Designing a minibinder for a fungal CENP-V/GFA domain protein

The starting design is a helical minibinder of 92 residues. It lays its first and third helices against a CENP-V/GFA domain-containing protein from Herpotrichiellaceae. All structures and binding outcomes here are computed, and none has been checked by experiment.

Target sequence: MIKGSCACGRVQYQTAAQPLGVSACHCGTCQKIAGSAFLVFADFPLEELQWTHQPPDLWKRSEIAERGFCKQCGSSMSMRYYEESDRIAMTLGTMELGGSGTAMPSIGAHIFLKEKAPWFVLPDDGAERWDEFSPRSKMSSSNGKQRDG

Starting design: GIPVEDIERWIRYQKDPARARLRRRLRERRGRGPNVSDEELIESIVERLARRFLERFRKRAPKEITYEELVEYFEKEFLRALRRLLRRLERQ

Computed backbone of the complex, before any changes:
């Protein structure tokens, strides 16, 4: 069982699944939300996610996606694209490490590198590198999916 | 305690995950994704789940209710919803 929480503990979640994938998103919106060069997401099947305390407040920049955050402490918690109704991305920094049933997660892909912060040097980490979305999300992005950024 | 409006908000956030769980079980049973009729059945089952959930907690003093209780009771109601789905699929 993987558990996660915001910095202040008001928003909490759990899942029995392992991440479907871990990506670092370098888009401009993710940079601003994180106050950093990128924001790292762990994708989970939506059916395996349960909010175990207060659920997050939602921010909808556009009609294609929503972002969850804790309004008390500001932690970014989640992101969903509405066309990907069976997935939810949880911010990796809110995930509690050292619990049973999880291997140490590692970044499998860097996405939206066309917007990469010029002051950040991308590591030689073996991860895939994509200018926009990775190929595994192409089916869900058909018919005009747009990045929420 | 947990005010009634926070309980109502909480259950709203559980609906999409619940639909996804039911879709997965339907897919496993049929070997294909849900059609329009299946989606309507899942939606009615989830709406019934949410109504039964809220009825349970409207009768209790808010300061006695914890999020652990919400989670535990939700799982009970989800198991009822799942059994309802599976029985309906057996008739096909």
């Amino acid at each position: 069982m993987i558990k996660g929480s915001c910095a202040c503990g008001r928003v909490q979640y759990q899942t029995a699944a392992q991440p479907l994938g871990v990506s670092a998103c370098h888009c401009g919106t993710c940079q601003k939300i994180a106050g950093s060069a990128f924001l790292v997401f762990a994708d989970f099947p939506l059916e395996e996610l349960q909010w175990t305390h207060q659920p997050p407040d939602l921010w909808k920049r556009s009609e294609i996606a929503e972002r969850g955050f804790c309004k008390q402490c500001g932690s970014s918690m989640s992101m969903r694209y509405y066309e990907e109704s069976d997935r939810i991305a949880m911010t990796l920094g809110t995930m509690e490490l050292g619990g049973s049933g999880t291997a140490m997660p590692s970044i499998g892909a860097h996405i939206f590198l066309k917007e990469k912060a010029p002051w950040f040097v991308l590591p030689d980490d073996g991860a895939e590198r994509w200018d926009e979305f990775s190929p595994r999300s192409k089916m869900s992005s058909s018919n005009g999916k747009q990045r929420d950024g | 305690g947990i005010p009634v409006e926070d309980i109502e908000r909480w259950i709203r956030y559980q609906k999409d995950p619940a639909r996804a769980r039911l879709r997965r079980r339907l897919r496993e049973r049929r070997g294909r994704g849900p059609n329009v009729s299946d989606e309507e059945l899942i939606e009615s089952i989830v709406e019934r789940l949410a109504r039964r959930f809220l009825e349970r907690f409207r009768k209790r003093a808010p300061k006695e209710i914890t999020y652990e209780e919400l989670v535990e009771y939700f799982e009970k109601e989800f198991l009822r919803a799942l059994r309802r789905l599976l029985r309906r699929l057996e008739r096909q």

The binder's first helix runs along the target's L46 to L58 and also reaches its R80, while the third helix meets the target's Q50 and T52 to Q54. Each trial makes replacements in the running best and is judged against it.

Q: Binder W10 hydrogen-bonds to the backbone of target W51 and H53, and Y13 lies against target W51, P55, P56 and L58. Binder P17 and R21 touch target L46 and E47, respectively. What is the verdict on W10L, Y13E, P17L and R21H?

A: Strongly detrimental in the prediction, with no reliable placement on the target. Losing two aromatic side chains may matter, but the four effects cannot be separated.

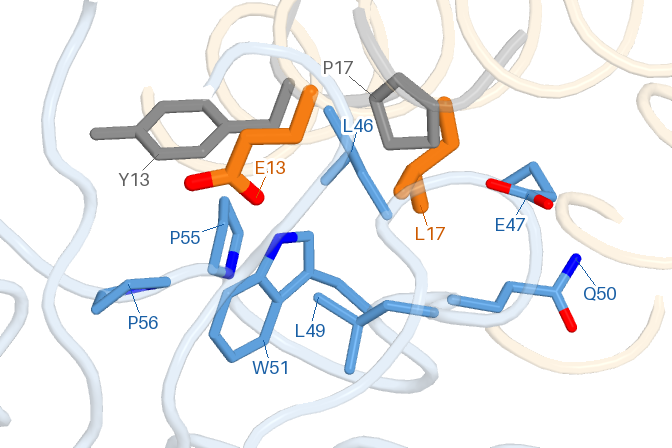
Y13E and P17L, overlaid on the earlier pose near target L46, W51, P55 and P56, with old side chains gray, new ones orange and target residues blue. Here and below, any dashes link polar atoms that lie close in one sampled model; the discussion ignores those that don't recur across predictions.

Q: Binder Q14 grazes target Q50 and W51, P17 touches target L46, Y67 rests on target H53 and Q54, and E75 hydrogen-bonds to target Q50. Suppose Q14H, P17E, Y67L and E75K were present. Would binding be poorer?

A: Yes, it is predicted to be far poorer, and the binder's position becomes uncertain. A charge beside the target's leucine and the loss of the tyrosine ring are both possible causes.

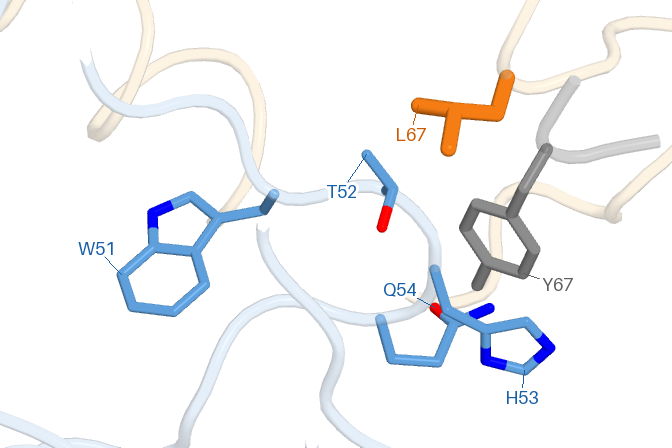
Y67L beside target H53 and Q54.

Q: Binder A20 and R21 lean on target E47, and V71 on target T52. Do A20N, R21I and V71R weaken binding?

A: Yes, the model expects much weaker binding and finds no convincing pose. Larger polar groups may fit poorly where alanine and valine sat.

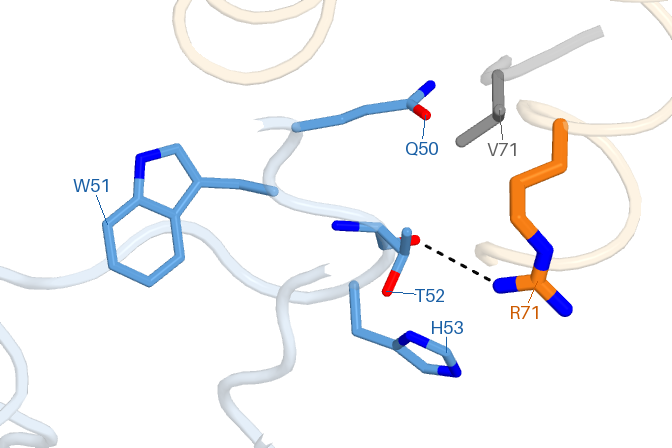
V71R near target Q50 and T52.

Q: Binder R24 lies against target E47. What is the expected outcome of R24E?

A: Probably greatly diminished binding, with no dependable docked arrangement. This lone replacement puts a negative charge near target E47 and E48, so repulsion is the likely reason.

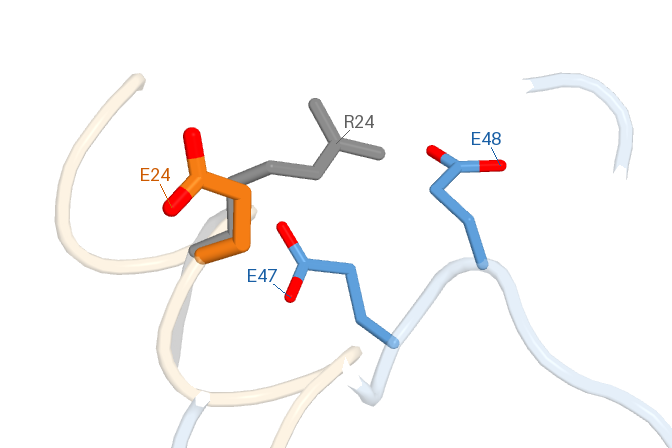
R24E, overlaid on the earlier pose beside target E47 and E48.

Q: Binder R9 hydrogen-bonds to the backbone of target P55 and P56 and forms a salt bridge with target D57. Binder D16 pairs with target R80, and E75 bonds to target Q50. How should R9G, D16P and E75D compare with the running best?

A: Binding is predicted to be impaired. Binder D75 keeps the hydrogen bond, but G9 has no lasting contact and P16 only brushes target L46 and R80. Binder R24 gains a salt bridge to target E48, which apparently cannot offset two lost ones. Glycine and proline may also unsettle the helix.

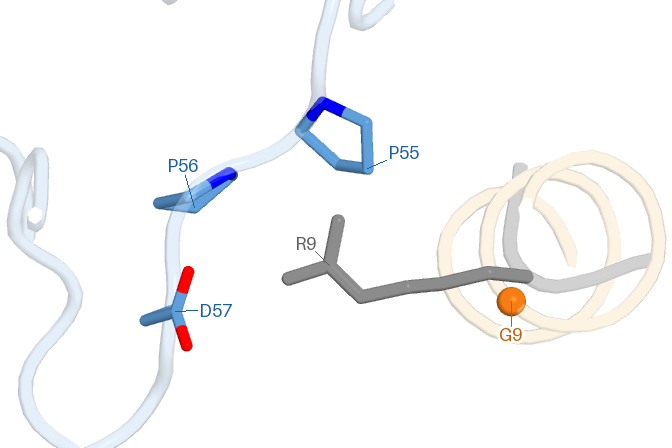
R9G beside target P55, P56 and D57.

Q: Binder Y13 covers target W51, P55, P56 and L58 and hydrogen-bonds to the P56 backbone. What is the verdict on Y13G?

A: Beneficial, by prediction, and this becomes the running best. The backbone of binder G13 hydrogen-bonds to target W51, while binder D6 and R9 gain hydrogen bonds to target Q54. Removing the ring may let the helix settle closer.

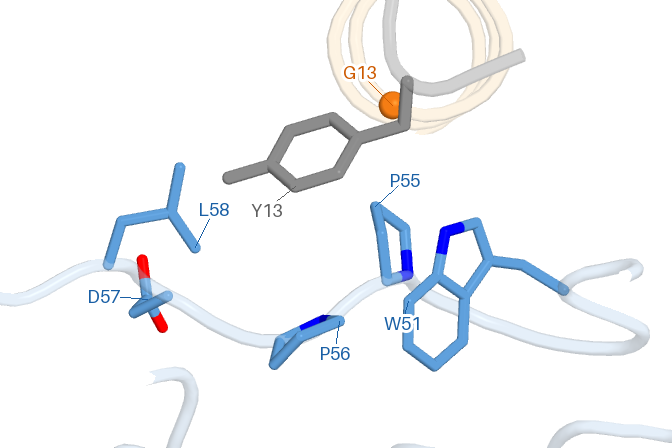
Y13G near target W51, P55, P56 and L58.

Q: Binder R9 now engages target Q54 through D57. Binder Q14 touches target W51, R21 touches target E47, and V71 touches target Q50 and T52. Suppose R9Q, Q14F, R21V and V71F were present. Would binding suffer?

A: Yes, severely in the model, which cannot place the binder with confidence. Glutamine cannot supply arginine's salt bridge, and two new rings may crowd the interface.

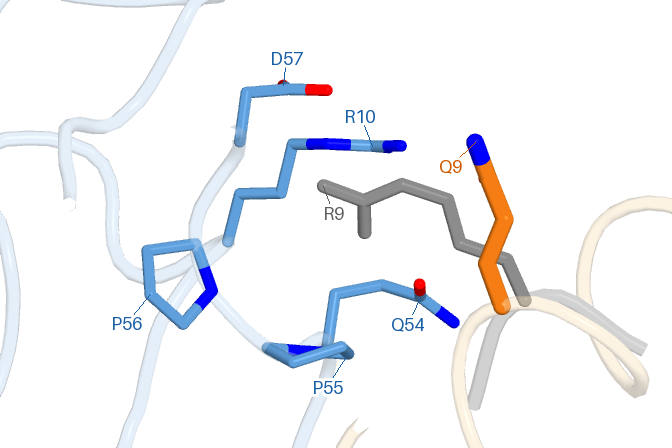
R9Q, overlaid on the earlier pose near target R10 and Q54 to D57.

Q: Binder D6, R9 and Y67 all hydrogen-bond to target Q54, while E75 grazes target Q50. Do D6S, R9L, Y67F and E75Y weaken binding?

A: Yes, predicted binding is far weaker and no trustworthy pose emerges. Leucine and phenylalanine side chains cannot hydrogen-bond, which may undo the network around target Q54.

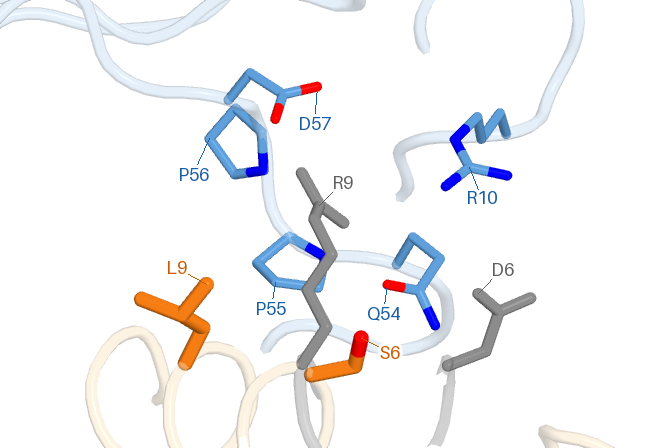
R9L and D6S, overlaid on the earlier pose near target R10, Q54 and D57.

Q: Binder D6 and Y67 hold target Q54, A20 sits against target L46 and E47, and V71 against target Q50 and T52. What is expected of D6E, A20N, Y67L and V71L?

A: Probably much poorer binding, with the pose unresolved. A20N and Y67L both appeared in earlier losing variants, making them suspects, though neither is tested alone.

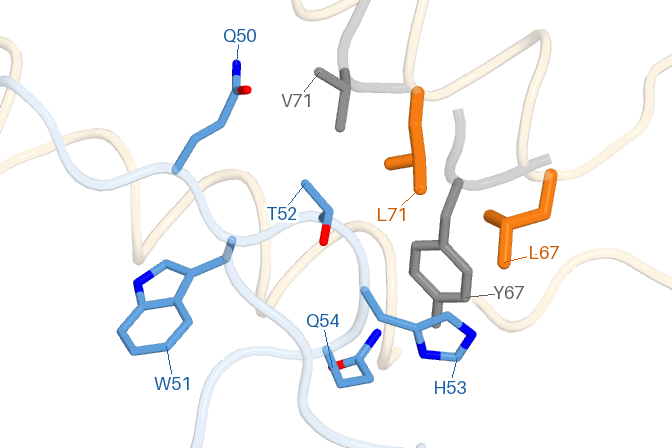
Y67L and V71L, overlaid on the earlier pose along target Q50 to Q54.

Q: Binder loop residues P34 and N35 make no consistent target contact, while V71 touches target Q50 and T52. How should P34V, N35T and V71L compare with the running best?

A: Binding is predicted to improve, and all three are carried forward. The loop stays clear of the target, and binder L71 only skims target Q14 and Q50 to T52. Elsewhere, binder D6 gains a salt bridge to target R10, and binder R23 reaches target D86. A shift in seating may be responsible, but no single replacement can claim it.

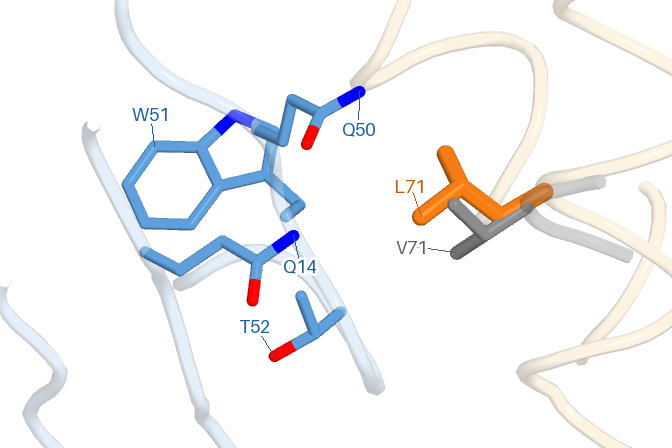
V71L near target Q14, Q50, W51 and T52.

Q: Binder D6 pairs with target R10 and R23 with target D86. Binder G13 bonds to target W51, which L71 skims. What is the verdict on D6E, G13L, R23L and L71N?

A: Highly detrimental, as modelled. Binder L13 packs against target W51, P55 and P56, and N71 gains hydrogen bonds, but both salt bridges and the backbone bond from position 13 disappear. The new contacts seem a poor exchange.

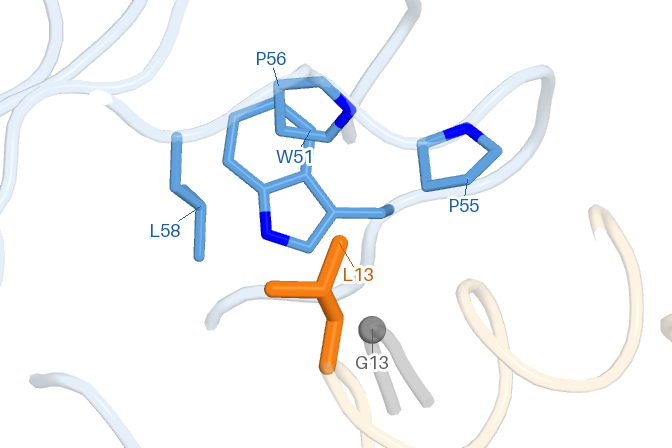
G13L beside target W51, P55 and P56.

Q: Binder D6, R9, R24 and R27 form salt bridges with target R10, D57, E47 and D86, respectively. Suppose D6H, R9I, R24Q and R27Y were present. Would binding be poorer?

A: Yes, far poorer by prediction. Binder H6, I9 and Q24 still touch the target and Y27 loses contact. All four salt bridges are gone, suggesting that charge pairing matters here.

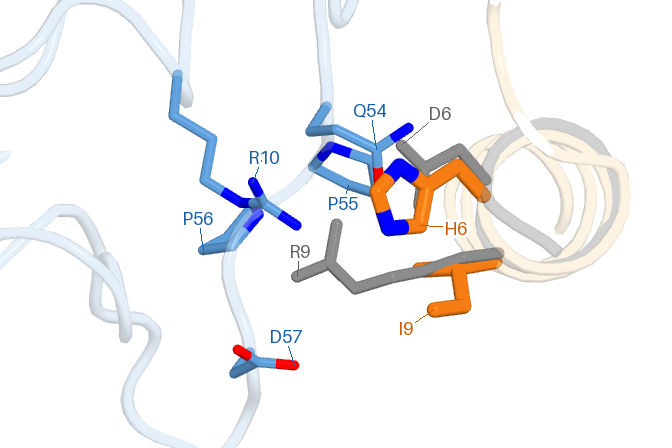
R9I and D6H near target R10, Q54, P55 and D57.

Q: Binder G13 bonds to target W51, D16 pairs with target R80 close to target E66, and L71 lightly meets target T52 and its neighbours. Do G13D, D16E and L71V weaken binding?

A: Yes, the computed loss is large and no pose is credible. Valine at 71 served in earlier running bests, so suspicion falls more on crowding at 13 or the longer acid near target E66.

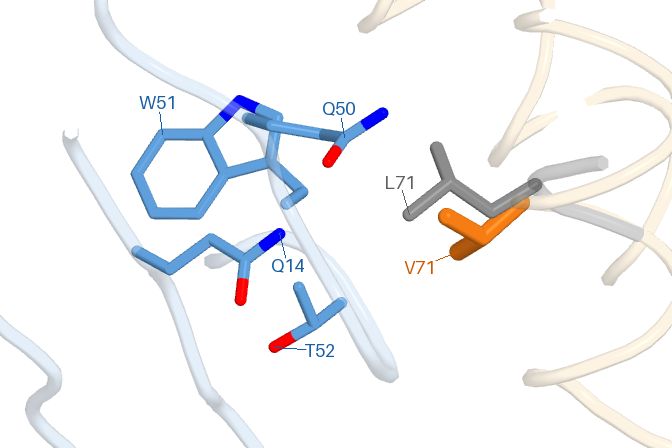
L71V near target Q14 and Q50 to T52.

Q: Binder R29 has no persistent contact with the target. What is the expected outcome of R29L?

A: Probably diminished binding. The leucine also stays off the target, while binder R23 loses its packing against target D86 and binder Q14 gains a bond to the target's W51 backbone. These contacts do not clearly explain the decline.

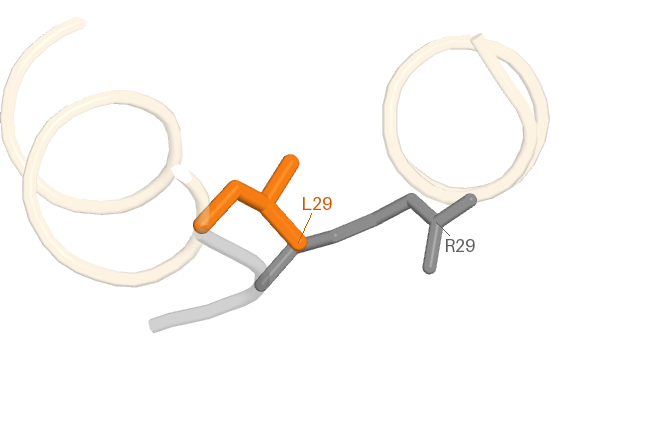
R29L, with no target residue close enough to be drawn.

Q: Binder Y67 rests on target H53 and Q54 and hydrogen-bonds to the latter. How should Y67H compare with the running best?

A: Binding is predicted to be greatly impaired. Histidine keeps the hydrogen bond and the contact with target H53 but no longer packs against Q54. Binder G13 and R23 also lose their bonds to target W51 and D86, so the larger ring may help seat the whole binder.

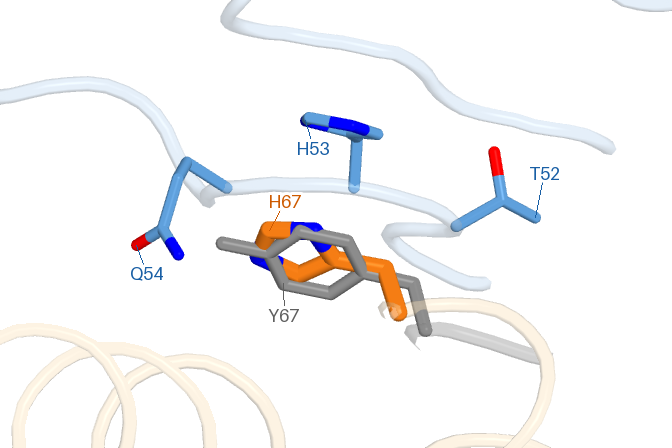
Y67H beside target T52, H53 and Q54.

Q: Binder W10 hydrogen-bonds to the backbone of target H53, while binder R30, V36 and R52 make no regular target contact. What is the verdict on W10F, R30K, V36P and R52E?

A: Beneficial in the prediction, and all four are kept. Binder F10 gives up the hydrogen bond and just brushes target W51 and H53 to P55, while the other three stay away. Binder Q14 gains a bond to the target's W51 backbone, and binder A20 reaches target D86. A smaller ring may ease the fit, although changes in the binder's fold could equally contribute.

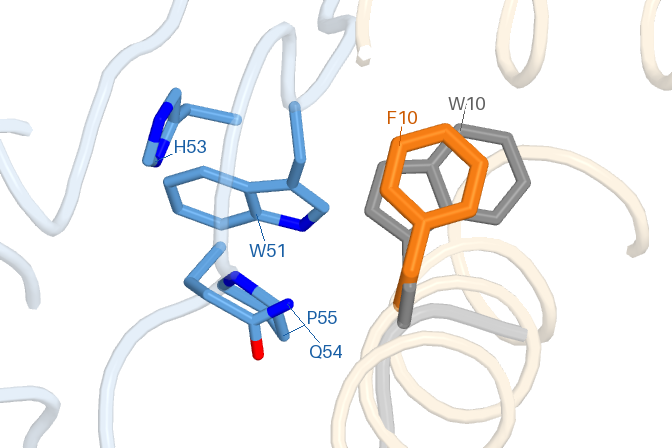
W10F near target W51, H53, Q54 and P55.

This design is the overall best, with a confidently modelled interface and far better predicted binding than the start. It carries W10F, Y13G, R30K, P34V, N35T, V36P, R52E and V71L.

Final design: GIPVEDIERFIRGQKDPARARLRRRLRERKGRGVTPSDEELIESIVERLAREFLERFRKRAPKEITYEELLEYFEKEFLRALRRLLRRLERQ

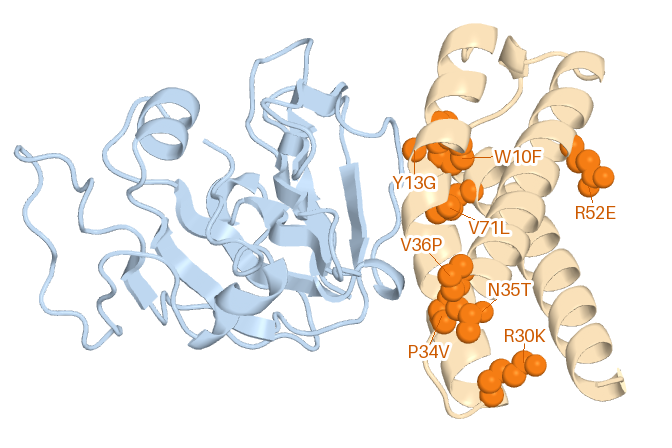
The final complex, with the target pale blue, the binder pale orange and side chains that differ from the start shown as orange spheres.

For this target, the predictions favor a first helix with matching charges along its length: binder D6 for target R10, R9 for target D57, D16 for target R80, R23 for target D86, and R24 for target E47 and E48. They favor glycine at binder position 13, whose backbone bonds to target W51, and tyrosine at 67 against target H53 and Q54. With less direct evidence, they support compact binder residues at 17 and 20 near target L46, phenylalanine at 10, leucine or valine at 71 by target T52, and an acid at 75 for target Q50.

The clearest things to avoid, each tested alone, are glutamate at binder position 24, histidine at 67 and, for unclear reasons, leucine at 29. Grouped trials also argue against removing the arginine at 9 or putting a side chain back at 13.